Nanobody swaps against a Bacteroidota hypoxanthine phosphoribosyltransferase

A glutamate in a surface loop, flanked by a phenylalanine and an isoleucine, marks this site on hypoxanthine phosphoribosyltransferase, a purine salvage enzyme from Bacteroidota. A neighbouring helix and strand complete the surface. All structures here are computed, and each verdict on binding comes from rating a predicted interface, not from measurement.

Target: MKEIKILDKNFREMIPESIVTKRIGELAVMINNDYSGKEAIFLGILDGAFLFAAELYKRIDILSRISFVKLASYQGTRTTGTVRELIGLNEDITGKEIVVIEDVADTGHTLNMIIDELRKRKAGKVRIATLLYKPDSFQYKDTVKPDYVGFEIDNNFVVGHGLDYNGYGRNLPAIYTLI

Starting nanobody: QVQLQESGGGLVQAGGSLRLSCAASGGINTISAMAWFRQAPGKAREFAAGIGLFDDTIDYEDSVKGRFTISRDNAKNTMYLQMNSLKPEDTAVYYCAATKKYYYDIDFSESNFKYWGKGTQVTVSS

The two are predicted to dock like this:
């Protein structure tokens, strides 16, 4: 069992690179089948989804475009502390089929905010592809449903394949879990 | 909900063969492992054979190694158990089981499996 240290914490390999890669291929097949004869816009959620989005999208064979967006955090008023803002969505998405690409769906707050913004911009059908899903942590089961899920996992903290600890570990090709 | 339906059980003479099937439906895209468990009359349910669906791990209980072969047809979402050289002690209800949560080292402990079929009877006469 491979272990690594990132800053003050130790991690062990949870999902090997080969298994992640094979699964991403399977998700691409599902999406290609569902969107056969259709056009879609893929939206990768930075920073964490950049690797998943890249590996997934190169296996997409439908008429499509890809854009990357980021939920930026900044200090709001003293009563809120943090305000989030969607940055990078510059395309006209009115009536367009959208596939949101996320690295991990844990609480669902990020996905809920993105879905709300897409609805405000009059997007067509929106589906969600996520590499990892933590169903026991997810808080939006009634209103937000991940459509394409790589792996369901426990609530453990994970890094690798775009996921980080304090900015580090995104470049790890496998997924590691905190010890 | 994941639903599992076993078939292929029946009566066979010792030395014979049977092939069990387990068809999976309902939210099956994230199933990470499947297994066969069996319960002989008057005994606890026990592991017989298991397969990891993402890493192709296969494991067998010692008493069935070399006689049973587990396999899966991804296109049909069906798991199989080919049972050869059957013995009277193989007589049991055979249950199909599945789990969605990914584990690095899946052990095929009964407690890891959330979804269960109703079972199919296998009877091996001497």
């Amino acid at each position: 069992m491979k272990e690594i240290k990132i800053l003050d914490k130790n991690f062990r390999e949870m999902i090997p690179e080969s298994i992640v890669t094979k699964r991403i291929g399977e998700l691409a097949v599902m999406i290609n089948n569902d969107y056969s004869g259709k056009e879609a816009i893929f939206l990768g959620i930075l920073d964490g989804a950049f690797l998943f989005a890249a590996e997934l999208y190169k296996r997409i064979d439908i008429l499509s475009r890809i854009s990357f967006v980021k939920l930026a955090s900044y200090q709001g008023t003293r009563t809120t502390g943090t305000v989030r803002e969607l940055i990078g969505l510059n395309e006209d998405i009115t009536g367009k089929e959208i596939v949101v690409i996320e690295d991990v769906a844990d609480t669902g707050h990020t996905l809920n905010m993105i879905i709300d913004e897409l609805r405000k911009r009059k997007a067509g059908k929106v589906r969600i592809a996520t590499l990892l899903y933590k169903p026991d942590s997810f808080q939006y089961k009634d209103t937000v449903k991940p459509d394409y899920v790589g792996f369901e996992i426990d609530n453990n903290f994970v890094v690798g394949h775009g996921l980080d600890y304090n900015g580090y570990g995104r470049n790890l090709p496998a997924i590691y879990t905190l010890i | 909900q994941v639903q599992l339906q076993e078939s292929g059980g029946g009566l066979v003479q010792a030395g014979g063969s049977l092939r069990l099937s387990c068809a999976a439906s309902g939210g099956i895209n994230t199933i990470s492992a499947m297994a066969w468990f069996r319960q002989a009359p008057g005994k606890a349910r026990e592991f017989a054979a298991g397969i990891g669906l993402f890493d192709d791990t296969i494991d067998y209980e010692d008493s069935v190694k070399g006689r049973f072969t587990i396999s899966r047809d991804n296109a049909k979402n069906t798991m199989y158990l080919q049972m050869n050289s059957l013995k009277p002690e193989d007589t049991a209800v055979y249950y199909c089981a599945a789990t969605k949560k990914y584990y690095y080292d899946i052990d095929f402990s009964e407690s890891n499996f959330k979804y269960w079929g109703k079972g199919t009877q296998v009877t091996v006469s001497s």

Residues are numbered sequentially along each chain, not by an antibody scheme. The glutamate is the target's Glu152, which the nanobody meets with Thr30 in CDR1 and with Lys100 and Tyr102 in CDR3. Every swap is in the nanobody, and each trial is built on and compared with the running best.

Trial 1. With I28T+D55S+K101I, the modelled interaction gets stronger. In CDR3, Lys101 gives up salt bridges to the target's Asp136 and Asp154, and isoleucine settles against Glu152 and Ile153, a nonpolar fit that may suit this spot better. Ser55 in CDR2 loosens a contact with target Ile19, while CDR1 position 28 makes no steady contact either way. Credit cannot be divided, and all three swaps carry forward.

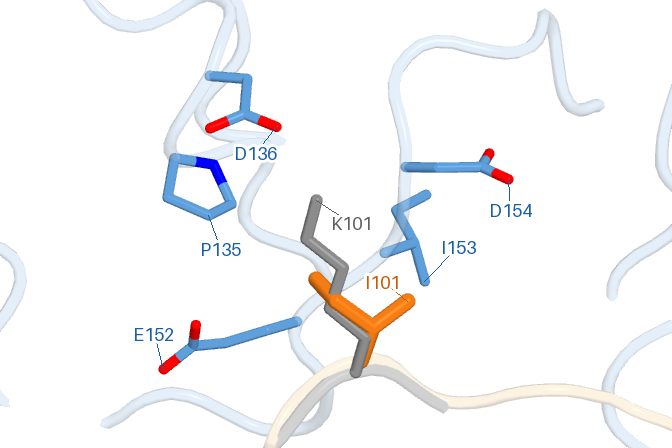
K101I, with the old side chain gray, the new one orange, and target residues including Asp136, Ile153 and Asp154 blue. Dashes in these pictures mark polar contacts in a single prediction; the text counts only contacts that most of the models share.

Trial 2. S55G+D56Y+Y104R is predicted to bind far worse, and the nanobody can no longer be placed reliably. Ser55 and Asp56 in CDR2 only graze the target's Ile19 and Lys22, but Tyr104 in CDR3 covers its Met1, Glu13 and Met14. Arginine may suit those methionines poorly.

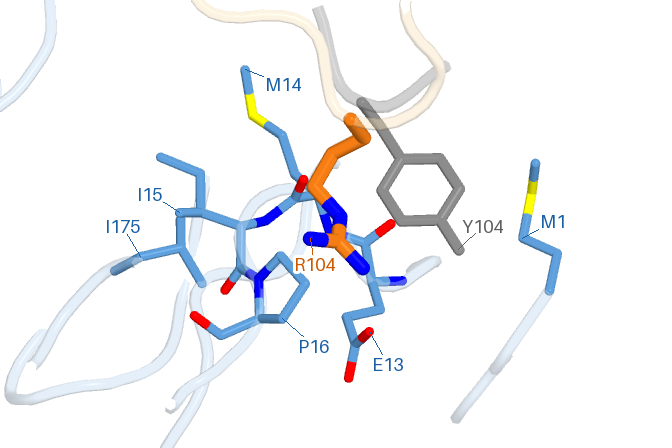
Y104R, overlaid on the earlier pose, near target Met1, Glu13 and Met14.

Trial 3. N29S+I101D+Y104G is predicted to be strongly deleterious. In CDR1, Ser29 keeps asparagine's hydrogen bonds to target Arg23. However, Asp101 loses the target's Ile153 and only brushes the like-charged Glu152, while Gly104 retains just a trace of contact with Met14. The CDR3 losses are the likelier cause.

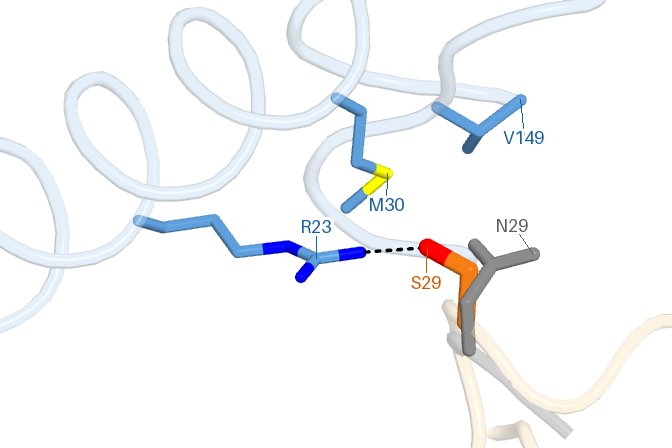
N29S beside target Arg23, Met30 and Val149.

Trial 4. F54V+D56F makes the modelled interaction much weaker, with no dependable placement. Phe54 in CDR2 normally lies against the target's Arg23 and Phe151, where a flat ring can meet both a charged and an aromatic neighbour. Valine is probably too short, though the added bulk at 56 could also matter.

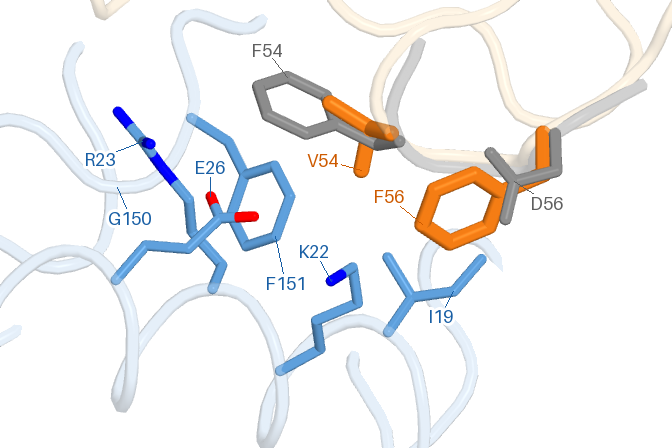
F54V and D56F near target Lys22, Arg23 and Phe151.

Trial 5. Predicted binding is far worse after T30Q+S55L. The longer Gln30 still touches target Val149 but loses threonine's contact and hydrogen bond with Glu152, and Tyr104 slips off target Glu13. Leu55 sits more firmly on the target's Ile19, and Tyr102 gains a hydrogen bond to its Met14 backbone, but these gains apparently cannot compensate.

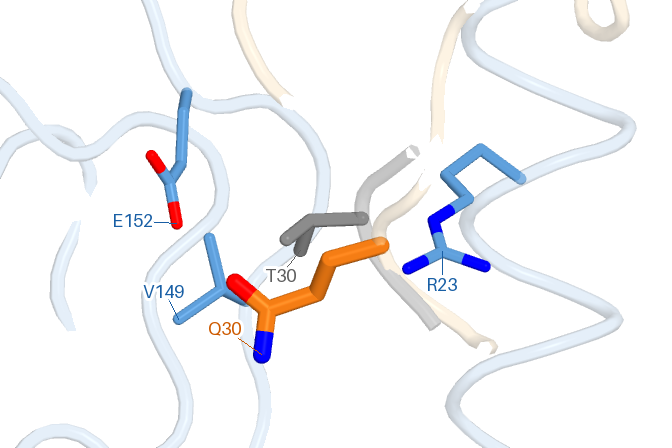
T30Q beside target Val149 and Glu152.

Trial 6. Y102V+Y104F is predicted to be highly deleterious, leaving the binding position uncertain. In the running best, Tyr102 nestles among the target's Met14, Ile15 and Phe151 and forms a backbone-to-backbone hydrogen bond with Glu152. Shrinking it to valine seems more disruptive than removing the hydroxyl at 104.

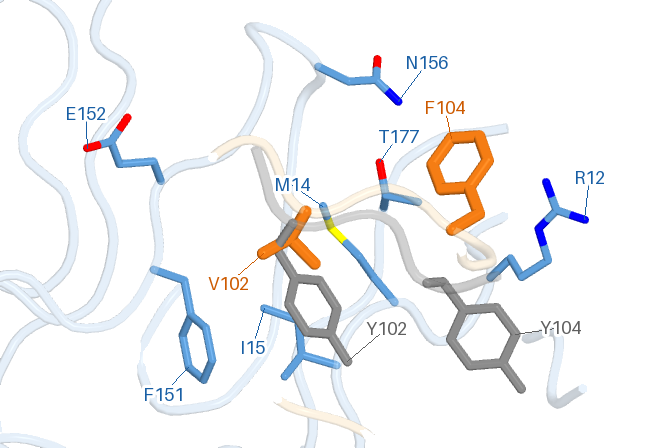
Y102V and Y104F near target Met14, Ile15 and Phe151.

Trial 7. Under F54L+Y102R+Y104M, the modelled interaction weakens sharply, and no trustworthy arrangement emerges. Three aromatic rings leave the interface together, including both that touch target Phe151. Arginine at 102 would also bring a charge to a largely nonpolar patch.

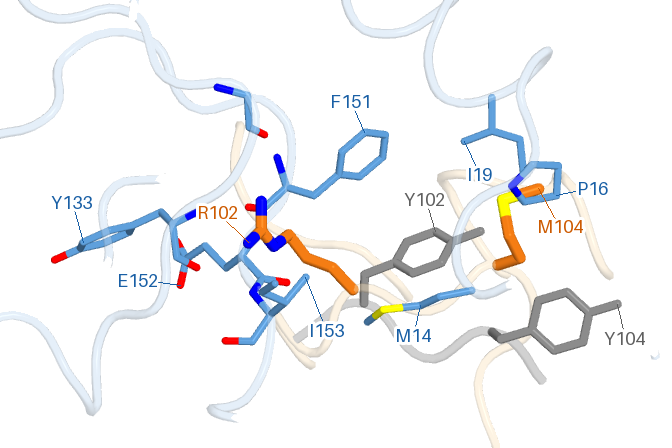
Y102R and Y104M, overlaid on the earlier pose, near target Met14 and Phe151.

Trial 8. T30S+D56S+I101T is predicted to bind much worse, without a settled position on the target. Ser30 lacks threonine's methyl group and Thr101 is smaller and more polar than isoleucine, so nonpolar cover of the target's loop from Val149 to Ile153 may thin. Asp56 has little contact to lose.

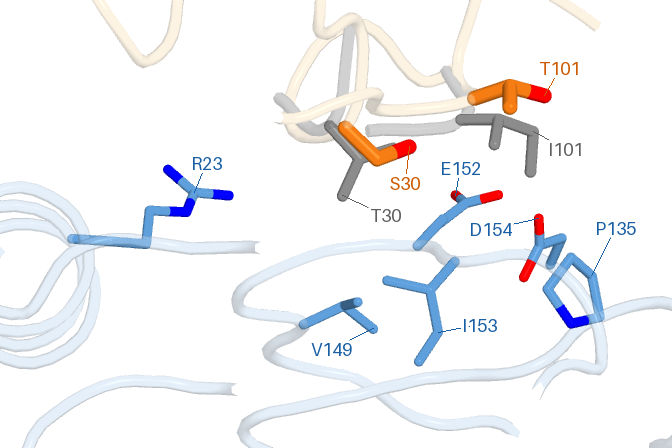
I101T and T30S, overlaid on the earlier pose, near target Val149, Glu152 and Ile153.

Trial 9. For T30L+Y102L+Y104M the prediction is again strongly deleterious, and the placement is unreliable. Leu30 has no hydroxyl to offer target Glu152, and the replacements for both tyrosines, although hydrophobic, lack their flat rings. Any of these could contribute.

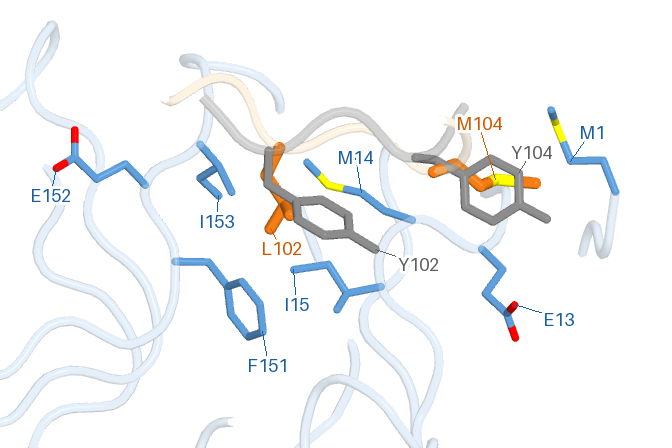
Y102L and Y104M, overlaid on the earlier pose, near target Met14, Ile15 and Phe151.

Trial 10. The modelled interaction gets far weaker with N29I+T30P+F54W, and the pose becomes doubtful. Both CDR1 side chains lose the polar groups suited to the target's Arg23 and Glu152. Proline may also bend that CDR, and tryptophan may crowd the space Phe54 fills.

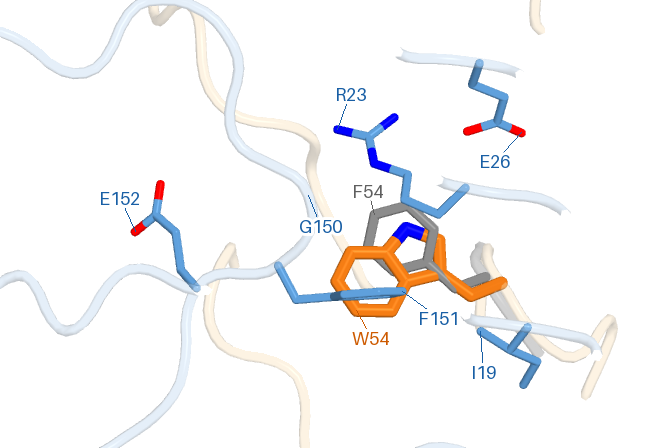
F54W, overlaid on the earlier pose, near target Arg23 and Phe151.

Trial 11. T57S+I101D+Y104E is predicted to bind far worse and finds no reliable fit. Thr57 in CDR2 has no steady contact, so suspicion falls on the new acids. In the earlier pose, Asp101 would lie near the target's Glu152 and Glu104 near its Glu13, inviting repulsion.

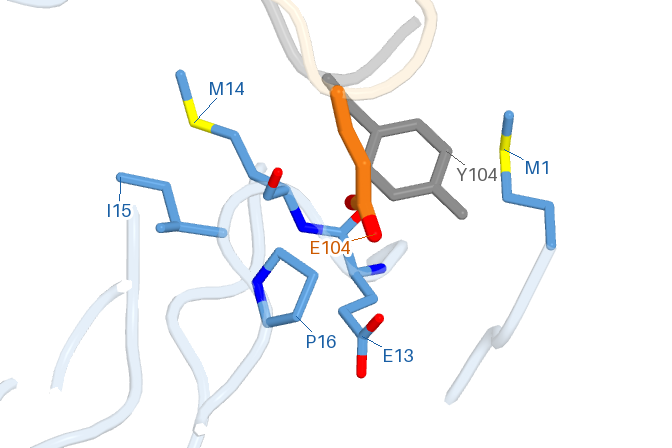
Y104E, overlaid on the earlier pose, near target Glu13 and Met14.

Trial 12. S55F+Y104V weakens the modelled interaction greatly, leaving its geometry unresolved. Phe55 adds bulk where serine only skims target Ile19, and Val104 offers less surface to target Met1, Glu13 and Met14. The contacts cannot say which swap is responsible.

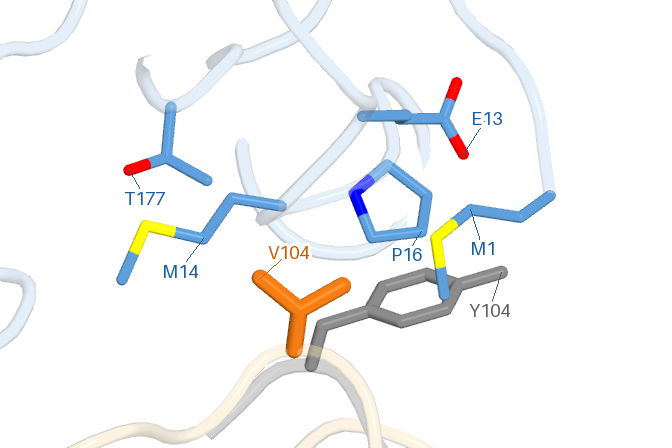
Y104V, overlaid on the earlier pose, near target Met1, Glu13 and Met14.

Trial 13. N29F+F54W+Y102W is predicted to be severely deleterious, with no convincing pose. Phe29 cannot hydrogen-bond to target Arg23 through its side chain, and both rings beside target Phe151 grow. Aromatic character alone seems insufficient, perhaps because space is limited.

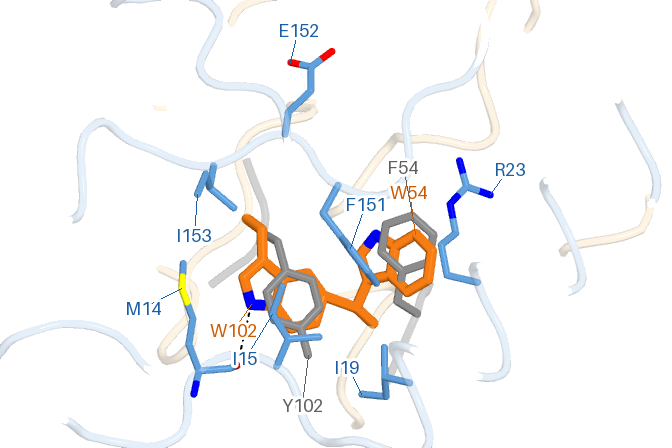
Y102W and F54W near target Ile15, Arg23 and Phe151.

Trial 14. With K100Y+Y102L, predicted binding is much worse and the nanobody's position is unclear. Lys100 forms a salt bridge with target Glu152 in the running best, which tyrosine cannot do. Leu102 also removes the ring from the target's Met14, Ile15 and Phe151.

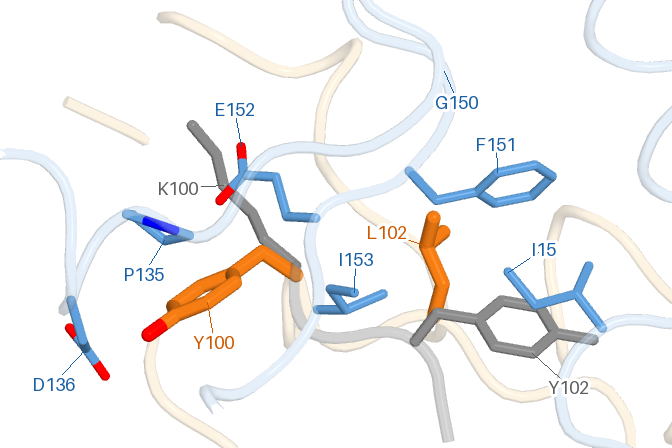
Y102L and K100Y, overlaid on the earlier pose, near target Phe151 and Glu152.

Trial 15. K100R+Y104P is predicted to bind better. Arg100 preserves lysine's contact and salt bridge with target Glu152. Pro104 touches only the target's Met14, giving up Met1 and Glu13, so added contacts do not explain the gain. Proline may instead stiffen CDR3 in a useful shape. Both swaps join the running best.

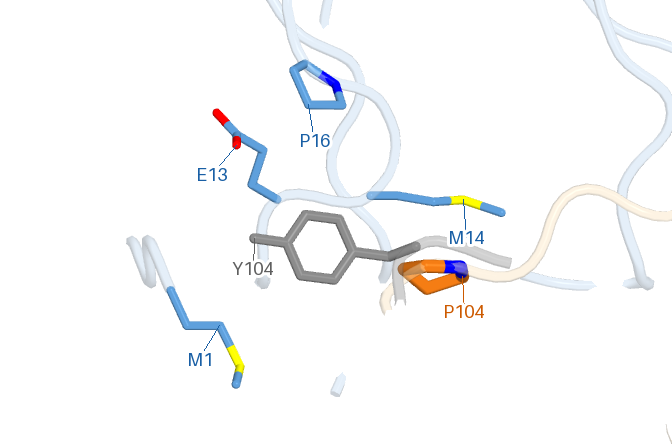
Y104P beside target Met1, Glu13 and Met14.

Trial 16. After F54V+R100S, the modelled interaction is far weaker. Val54 touches the target's Ile19 instead of Arg23 and Phe151, and Ser100 trades the Glu152 salt bridge for a hydrogen bond. Tyr102 gains a hydrogen bond to the backbone of target Met14, which seems too little to replace a ring and a charge.

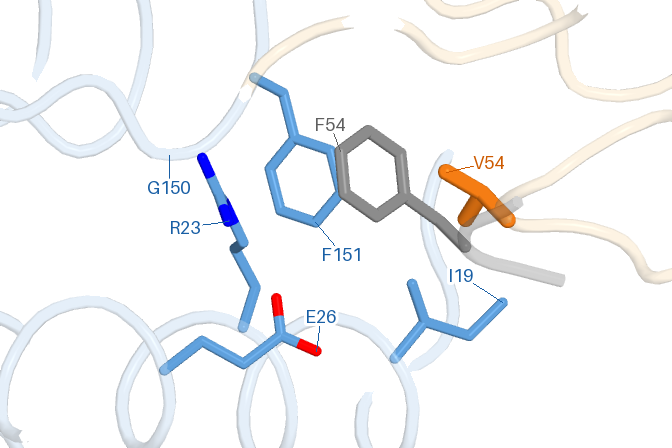
F54V near target Ile19, Arg23 and Phe151.

Trial 17. T57S+R100K is predicted to be neutral, so the running best stays. Position 57 still has no steady contact, and Lys100 rests against target Glu152 without arginine's salt bridge. This hints that either basic residue serves, and that proline may account for more of the gain in trial 15.

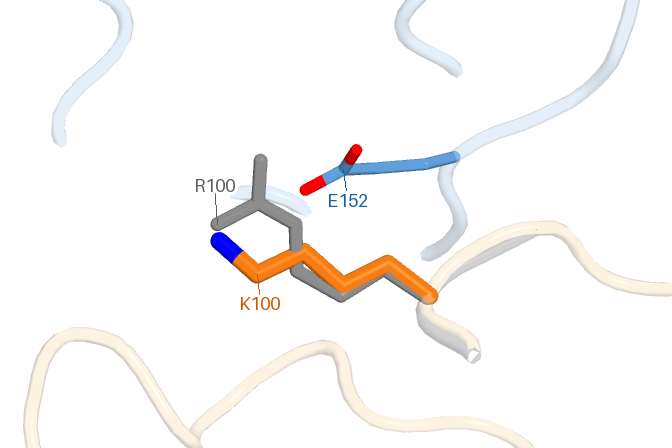
R100K beside target Glu152.

Trial 18. N29T+F54L+I101L is predicted to bind far worse. Thr29 keeps the backbone hydrogen bond to target Arg23 and a contact with Met30, but drops asparagine's other bond to Arg23. Leu54 still reaches the target's Arg23 and Phe151, while Leu101 keeps Glu152 and Ile153 but misses Pro135, which Ile101 touches in the running best. Small losses of fit may add up.

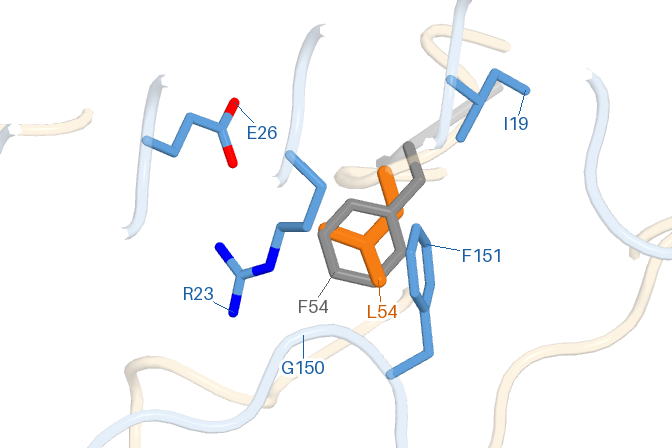
F54L beside target Arg23 and Phe151.

The best design overall comes from trial 15. It carries I28T+D55S+K100R+K101I+Y104P, has a confidently modelled interface and is predicted to bind better than the start.

Final nanobody: QVQLQESGGGLVQAGGSLRLSCAASGGTNTISAMAWFRQAPGKAREFAAGIGLFSDTIDYEDSVKGRFTISRDNAKNTMYLQMNSLKPEDTAVYYCAATRIYYPDIDFSESNFKYWGKGTQVTVSS

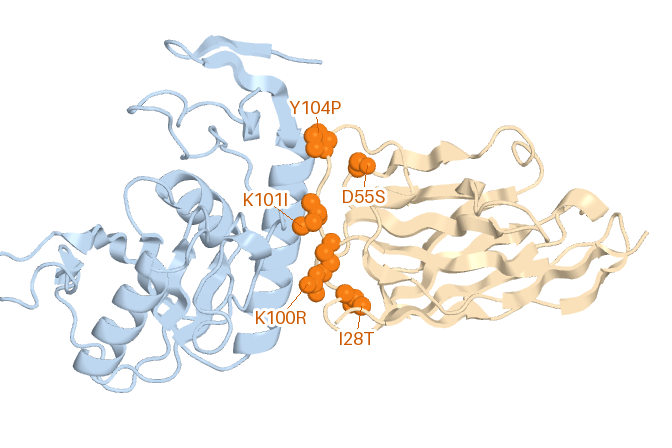
The final complex, with the target pale blue, the nanobody pale orange and side chains that differ from the start as orange spheres.

The predictions favor a binder that surrounds the target's Glu152, with a hydrogen-bonding threonine at 30, a basic side chain at 100 and the backbone of 102. They favor phenylalanine at 54 and tyrosine at 102 against target Phe151, isoleucine at 101 against Pro135 and Ile153, and a polar asparagine at 29 for Arg23. Proline at 104 suits the modelled edge by target Met14, and position 55 stays small in the best design.

The predictions disfavor acids at 101 or 104, larger or nonaromatic side chains at 54 and 102, and loss of the charge at 100. Because every trial combines swaps, these preferences remain inferences.